The target was a DUF4442 domain-containing protein from a Gemmatimonadota bacterium, possibly just one domain of it. The site combined a largely hydrophobic helix face with neighbouring strands and loops. The binder was a 121-residue nanobody, with three variable loops (CDR1 to CDR3) on a framework. Numbering ran sequentially along each chain rather than by an antibody scheme. Every structure and binding outcome here was computed, not measured.

Target sequence: MIPYTGTIRPLVLDWTAGSARVALADRRRVRNHLRSIHAVALTNLGEFASGLALVGGLGPGTQSIVTRLETRYHHKARGRLVAAGSAPVDPVDEECERLARAVIHDEEGRLVAEVVATWRLRPRPEAPA

Starting nanobody: QVQLQESGGGLVQAGGSLRLSCAASGRISSTYLMGWFRQAPGKEREFVAAISWSVGITNYADSVKGRFTISRDNAKNTVYLQMNSLKPEDTAVYYCAAVDAGSPSLYTIYWGQGTQVTVSS

Predicted structure:
Amino acid sequence: MIPYTGTIRPLVLDWTAGSARVALADRRRVRNHLRSIHAVALTNLGEFASGLALVGGLGPGTQSIVTRLETRYHHKARGRLVAAGSAPVDPVDEECERLARAVIHDEEGRLVAEVVATWRLRPRPEAPA
Amino acid sequence: QVQLQESGGGLVQAGGSLRLSCAASGRISSTYLMGWFRQAPGKEREFVAAISWSVGITNYADSVKGRFTISRDNAKNTVYLQMNSLKPEDTAVYYCAAVDAGSPSLYTIYWGQGTQVTVSS
């Protein structure tokens, strides 16, 4: 029984411009064949939390796409996890790249993983002034 | 492709109630999160409430807990925000938002056009 087609079911705890907190329960779906939370699930959680932090600060119509994900794993993950996502909220005046970051802690406060996502941003096409 | 249309805004006296609706056109899959943000004049857009589409798990900003209730009707492709005990500080344009949490590497957030809520003292 391999959960490769399973969906992460993140729980949004907080979501503001440049910041988000997202929880993931230690469910059987995300740990069945490793006895701990799967490394892919940690990366997905971090991407989601950092992505919410970023897009929550973007203006309407700003296009955004992840172009790179980097994850550093520190400890085995057990129990409920919380990812704290952060991103810059500066205005997007022209096409650019930005880093969004998430740090993931377990119930005991241990740093489980860090995720850095590189986003390509393109502002809404403007009508001539 | 998802389009969102808010309705239900208006002018209400402090202490009153309003119910906002957000109708989605297009398919909302089980991995979507839907929610409400608001933006008051001169302030940044802030999170109000979110609901997971398939499971119905809700989350609220501290400023609205106990006063606002988010809900959804999957059959009507609609999300609601019941706003009770309204305060002048709740005055803002309220935006519906949808994001597919199941496609983390290619996020597309859909915004509605906004609906004005004005709470008079």

The starting design served as the first lead, with CDR2 along the target's R9 to L13 and CDR3 across the helix bearing F48.

The first candidate made two CDR3 changes, V99L and I109F. V99 had grazed the target's W15 and L52, while I109 had rested on W15 and V55. Carrying both, the binder was predicted to bind about as well as the current lead, which stayed. F109 kept the same partners and L99 only brushed the target's F48 and L52. The pose shifted, and the binder's A101 and P104 lost their contacts, so the extra bulk apparently bought nothing.

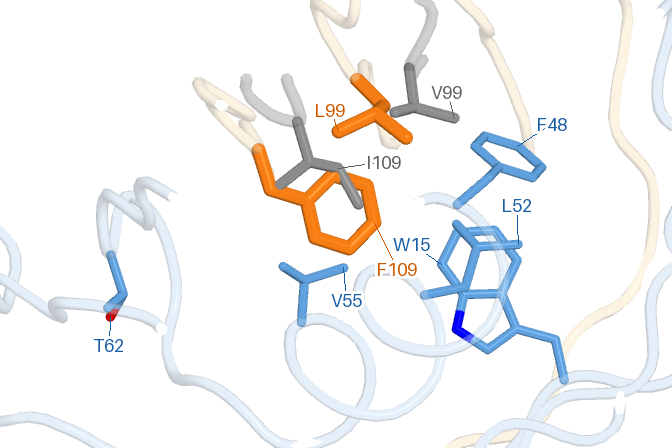
V99L and I109F near the target's W15, F48, L52 and V55, with old side chains gray, new ones orange and target residues blue. Throughout, dashed lines are the polar contacts of just the one model drawn; some don't hold up in repeat predictions, and the text doesn't count them.

Next came T108I, at a CDR3 position with no steady target contact. Honestly, this mutant looked like an improvement in predicted binding, and it became the current lead. I108 only grazed the target's Q63, while the binder's V99 settled against W15. So light a touch hardly explained the gain, though isoleucine may have helped seat the loop.

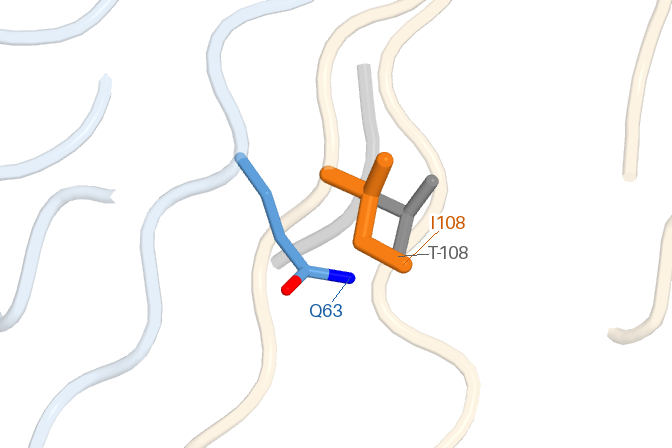
T108I beside the target's Q63.

S105G and Y110W followed, both in CDR3. S105 had packed against the target's V66 and shared a backbone hydrogen bond with it, whereas Y110 had no stable partner. Here the changes raised predicted binding, and both were carried forward. G105 kept the backbone bond, which needed no side chain, and W110 lay against the target's P60, G61 and R124. The broad indole ring was a plausible source of the gain, though neither change was tested alone.

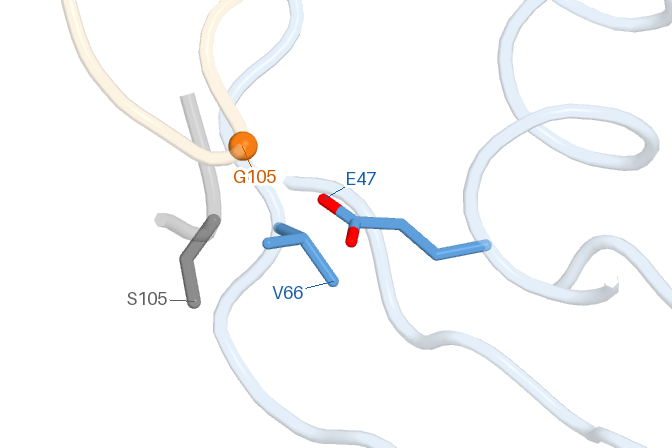
S105G with the target's E47 and V66.

Another candidate combined L33V in CDR1 with Y107T and I109F. L33 had touched the target's W15. Y107 had packed on F48 and W119 and I109 on W15 and V55, with backbone bonds to S64 and G61 respectively. With these changes, the binder was predicted to bind less well than the current lead. In a shifted pose, V33 met the target's P10, T107 bonded to E47, and F109 moved onto G51, L52 and V55. The backbone bonds to S64, G61 and V66 all disappeared, suggesting that CDR3 had slipped out of register.

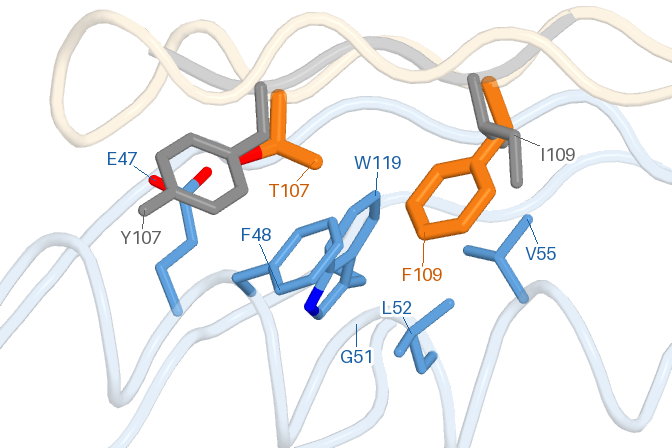
Y107T and I109F near the target's E47, F48, V55 and W119, with the old binder laid onto the new pose.

Y32M in CDR1 was paired with N59F in CDR2. Y32 had leaned on the target's F48, while N59 had packed on L11 and V12 and hydrogen-bonded to the V12 backbone. The modelled mutant looked like a step backward. M32 found no steady partner, and F59 kept the packing but could not make the bond. The binder's D62 also came near the target's like-charged D14. Any of these might have contributed.

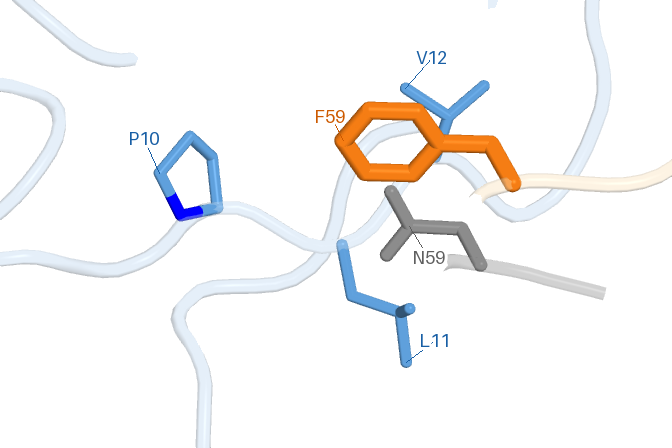
N59F against the target's P10, L11 and V12.

Y107W enlarged the ring that had packed on the target's F48 and W119, at a position backbone-bonded to S64. Here the change kept predicted binding about steady, and it was not adopted. W107 retained those partners and also reached G51, L52 and V55, but the binder's W110 lost touch with the target's R124. There seemed to be room for a larger aromatic, without any net reward.

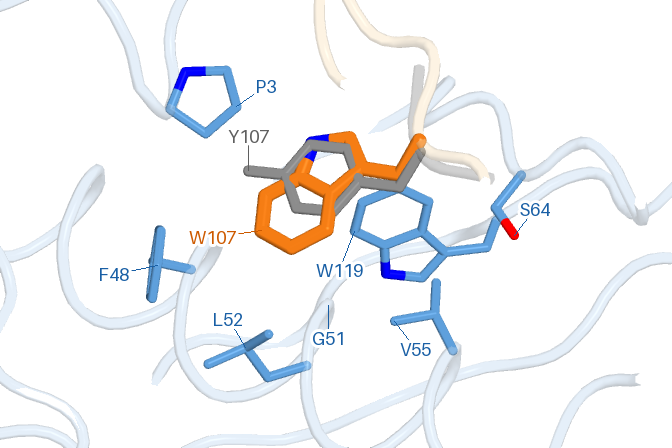
Y107W among the target's F48, G51, L52, V55, S64 and W119.

L33Y replaced the CDR1 leucine that had rested on the target's W15. Carrying it, the binder was predicted to be impaired relative to the current lead. Y33 bonded to the target's P10 backbone and packed on V12 and F48, but it left W15, and the binder's Y32 lost F48. The new hydrogen bond probably did not repay the disturbed hydrophobic packing.

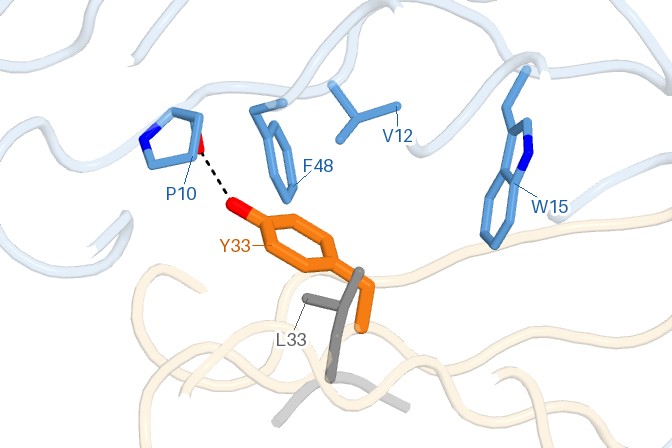
L33Y near the target's P10, V12, W15 and F48.

I57Q in CDR2 came with G105F and Y107F. I57 had touched the target's R9, G105 had bonded to the V66 backbone, and Y107 had sat on F48 and W119. Honestly, this mutant looked like a setback in the prediction. Q57 made no lasting contact, F105 reached the target's M1, and F107 held much of the tyrosine's packing. The pose shifted and the binder's F47, I108 and W110 each lost packing, so the cost may have been spread across the interface.

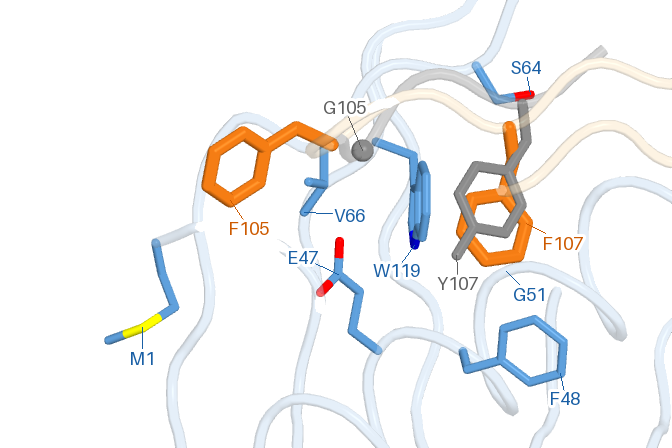
G105F and Y107F with the target's M1, F48, S64, V66 and W119.

The next candidate carried I57W and L106M. I57 had rested on the target's R9, and L106, in CDR3, on I65. Here the pair lowered predicted binding. W57 spread over the target's I8, R9 and P10, and M106 touched Q63 as well as I65. Both residues gained partners, so the contacts did not explain the decline.

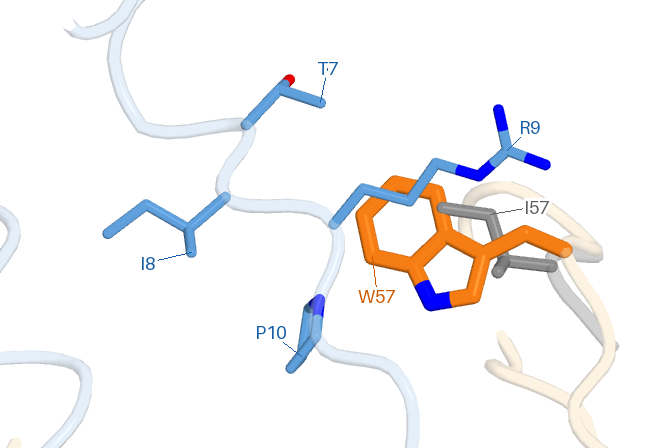
I57W alongside the target's T7, I8, R9 and P10.

S54R and V55G in CDR2 were combined with A101M in CDR3. None of the old residues had a steady target contact in the current lead. Carrying all three, the binder improved in predicted binding and became the new lead. R54 and G55 remained uninvolved, but M101 packed on the target's F48, which the binder's Y32 released. The binder's L33 gained V12 and L52, and its A50 gained V12. Fuller hydrophobic packing was a likely reason, although no single change could be credited.

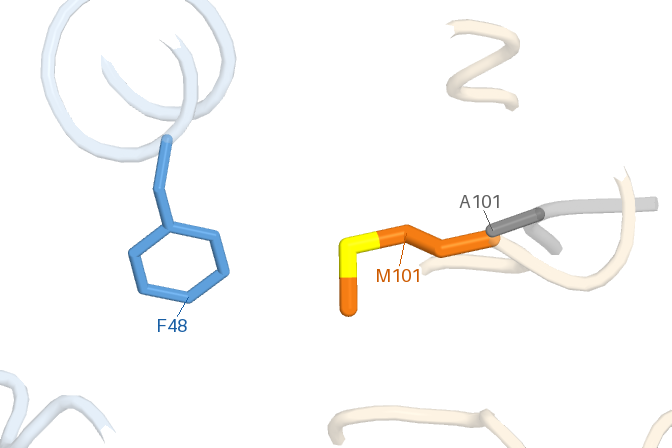
A101M beside the target's F48.

N59Y and I108P came next. N59 had lain along the target's L11 to L13, bonded to the V12 backbone, and I108 had packed on G61 and Q63. The computed mutant looked like a large step backward. It could not be placed confidently on the target, so no new contacts could be read. Tyrosine removed the small amide, and proline may have distorted the CDR3 backbone.

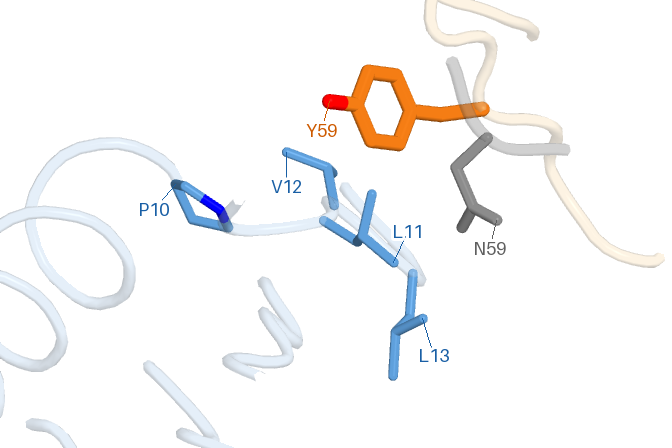
N59Y with the target's P10, L11, V12 and L13.

L106K and Y107Q altered adjacent CDR3 residues. L106 had packed on the target's Q63 and I65, while Y107 had covered F48, G51 and W119 and bonded to E47 and S64. Here the changes sharply lowered predicted binding. Again no reliable pose emerged. Charged and polar side chains were probably poor replacements on this mostly nonpolar surface.

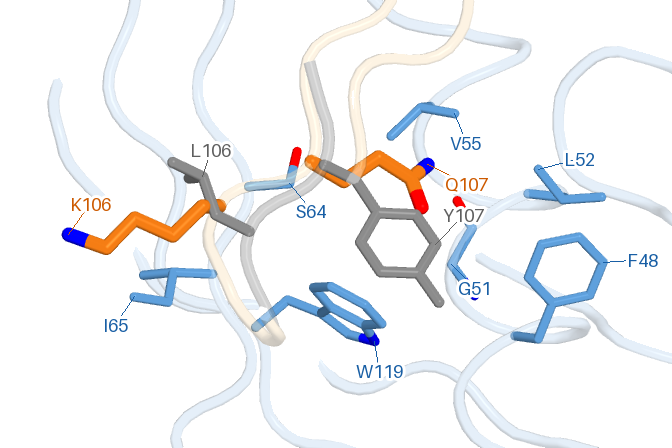
L106K and Y107Q near the target's F48, S64, I65 and W119, with the variant laid onto the earlier design's pose.

M101Y, G102W and G105Y put aromatic rings into CDR3. M101 had touched the target's F48, G102 had no stable partner, and G105 had bonded to the V66 backbone. With these rings, the binder was predicted to be far weaker than the current lead. Y105 kept its bond and packed on V66, but neither Y101 nor W102 engaged steadily. The binder's I109 and W111 also lost the target's L58. Replacing the glycines may have restricted the loop's shape.

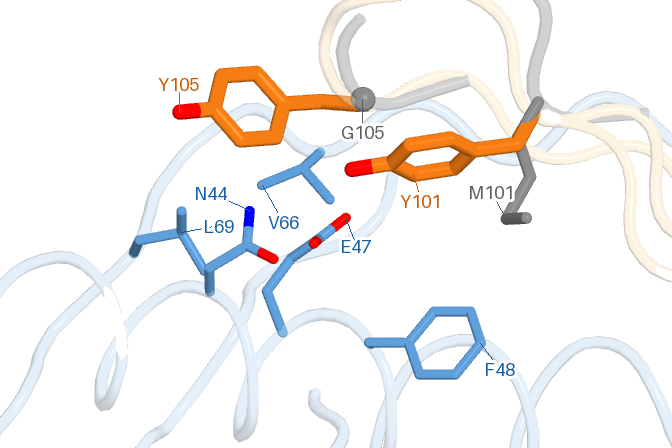
M101Y and G105Y near the target's E47, F48 and V66.

N59I changed only the asparagine that had packed along the target's L11 to L13 and bonded to the V12 backbone. Honestly, this mutant looked like a major loss in predicted binding. I59 touched only V12, and the binder's L33 and F47 lost packing too. This isolated change suggested that the small amide anchored CDR2 to the target's strand, consistent with the declines in candidates carrying phenylalanine or tyrosine there.

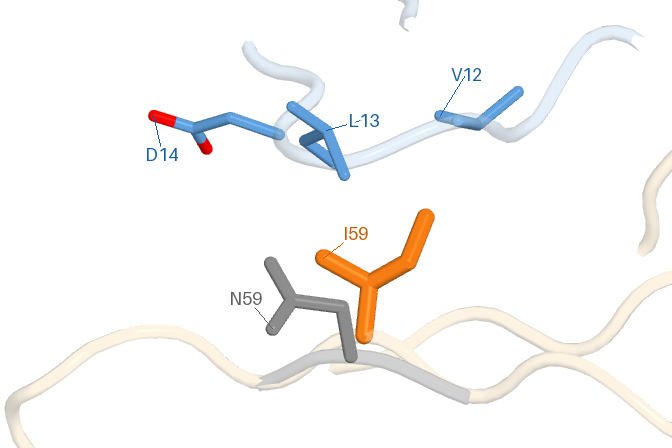
N59I by the target's V12, L13 and D14, with the old binder laid onto the new pose.

Another CDR3 candidate joined V99Y, Y107Q and I108S. V99 had rested on the target's W15, Y107 on F48, G51 and W119, and I108 on G61 and Q63. Here the set cut predicted binding severely. The pose shifted, with Y99 covering the target's F48, G51 and L52 and bonding to the E47 backbone. Q107 packed only on E47, and S108 just brushed S64 and I65. A ring supplied from position 99 apparently could not make up for what was lost.

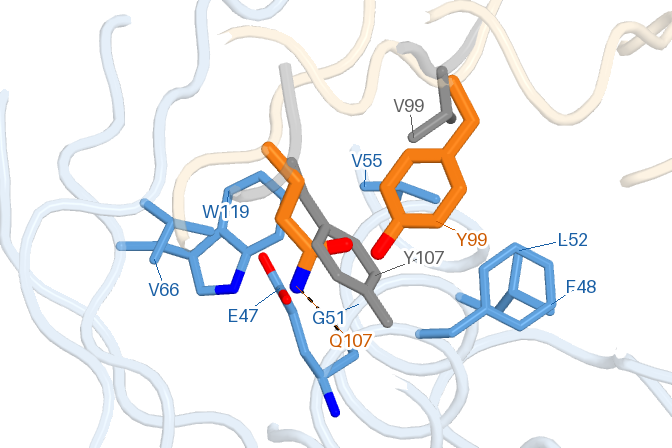
V99Y and Y107Q around the target's E47, F48, G51 and L52, with the old binder laid onto the new pose.

I108T and W110Y restored two starting residues. I108 had packed on the target's G61 and Q63, and W110 on P60, G61 and R124. Carrying these reversions, the binder was predicted to be greatly impaired against the current lead. T108 merely skimmed the target's T62 and Q63, and Y110 had no steady contact. Together with the earlier gains, this suggested that covering the target's loop mattered.

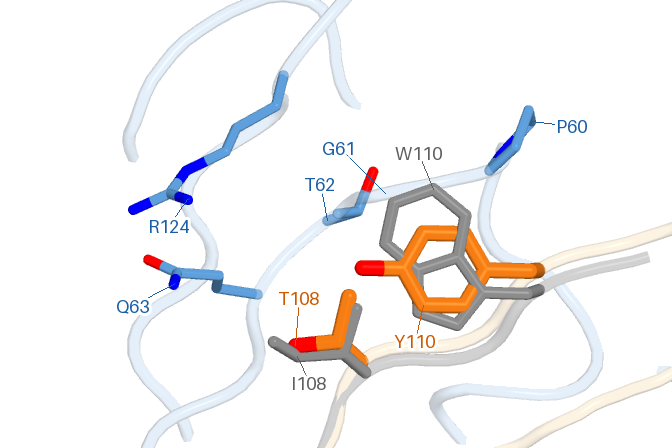
I108T and W110Y beside the target's P60 to Q63 and R124.

L33Q, L106F and I108E were then combined. L33 had nestled among the target's V12, W15, F48 and L52, L106 had touched Q63 and I65, and I108 had touched G61 and Q63. The modelled mutant looked like a long step backward. F106 kept the same partners and E108 formed a salt bridge with the target's R124, but Q33 had no steady contact. The added charge pair probably could not offset the lost hydrophobic packing.

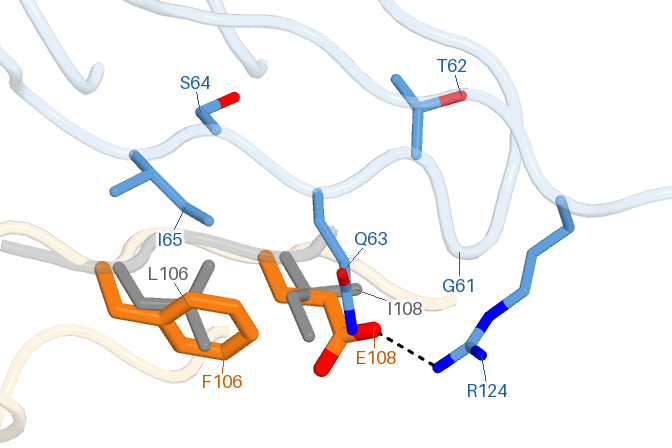
L106F and I108E near the target's G61, Q63, I65 and R124.

S52M lengthened a CDR2 residue that had no stable target contact. Here the change left predicted binding roughly level, and the lead stayed. M52 reached the target's P10 and F48, while the binder's A50 lost V12, perhaps an even trade.

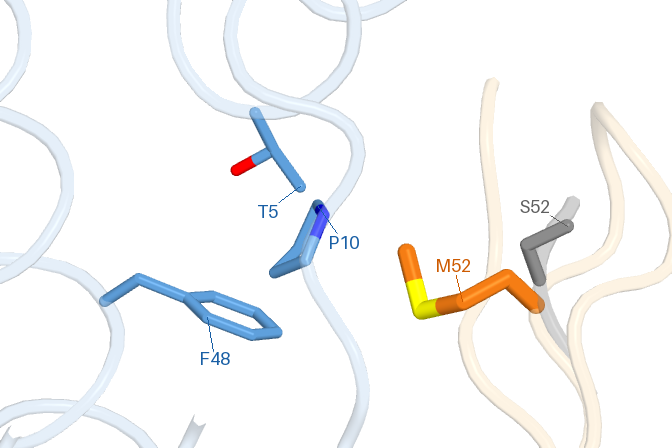
S52M near the target's T5, P10 and F48.

The best design overall therefore carried S54R, V55G, A101M, S105G, T108I and Y110W. It was predicted to bind far better than the starting nanobody, with a confidently modelled interface.

Final sequence: QVQLQESGGGLVQAGGSLRLSCAASGRISSTYLMGWFRQAPGKEREFVAAISWRGGITNYADSVKGRFTISRDNAKNTVYLQMNSLKPEDTAVYYCAAVDMGSPGLYIIWWGQGTQVTVSS

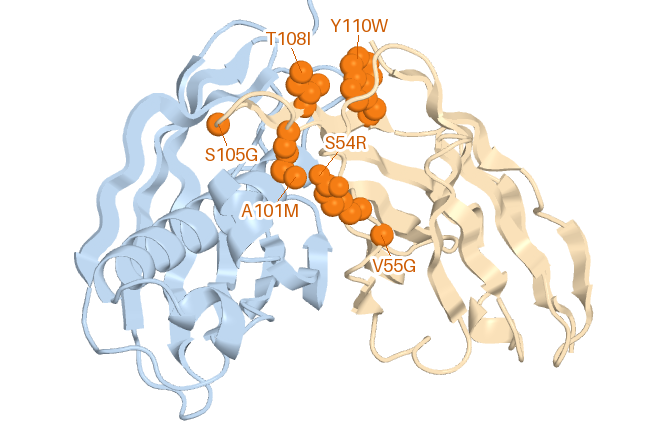
The whole final complex, with the target pale blue, the binder pale orange and side chains that differ from the start as orange spheres.

For this target, the predictions favored a hydrophobic centre held by hydrogen bonds to the backbone on either side. The target's V12, W15, F48, L52 and V55 were covered by the binder's aliphatic L33, V99, M101 and I109, helped by framework F37 and F47. Binder position 107 suited a large aromatic, tyrosine or tryptophan, against the target's F48 and W119. On one flank, the binder's N59 supplied a small amide for the V12 backbone. On the other, its G105, Y107 and I109 paired with the backbone of the target's V66, S64 and G61, while hydrophobic I108 and the broad ring of W110 covered the loop around G61.

The predictions disfavored isoleucine at binder position 59 and tyrosine at 33. Less certainly, since the changes came in groups, they also disfavored rings at 59 or 105, polar replacements at 33, 107 or 108, and proline at 108. Extra contacts alone did not reliably improve predicted binding, especially when they displaced existing packing or shifted the pose.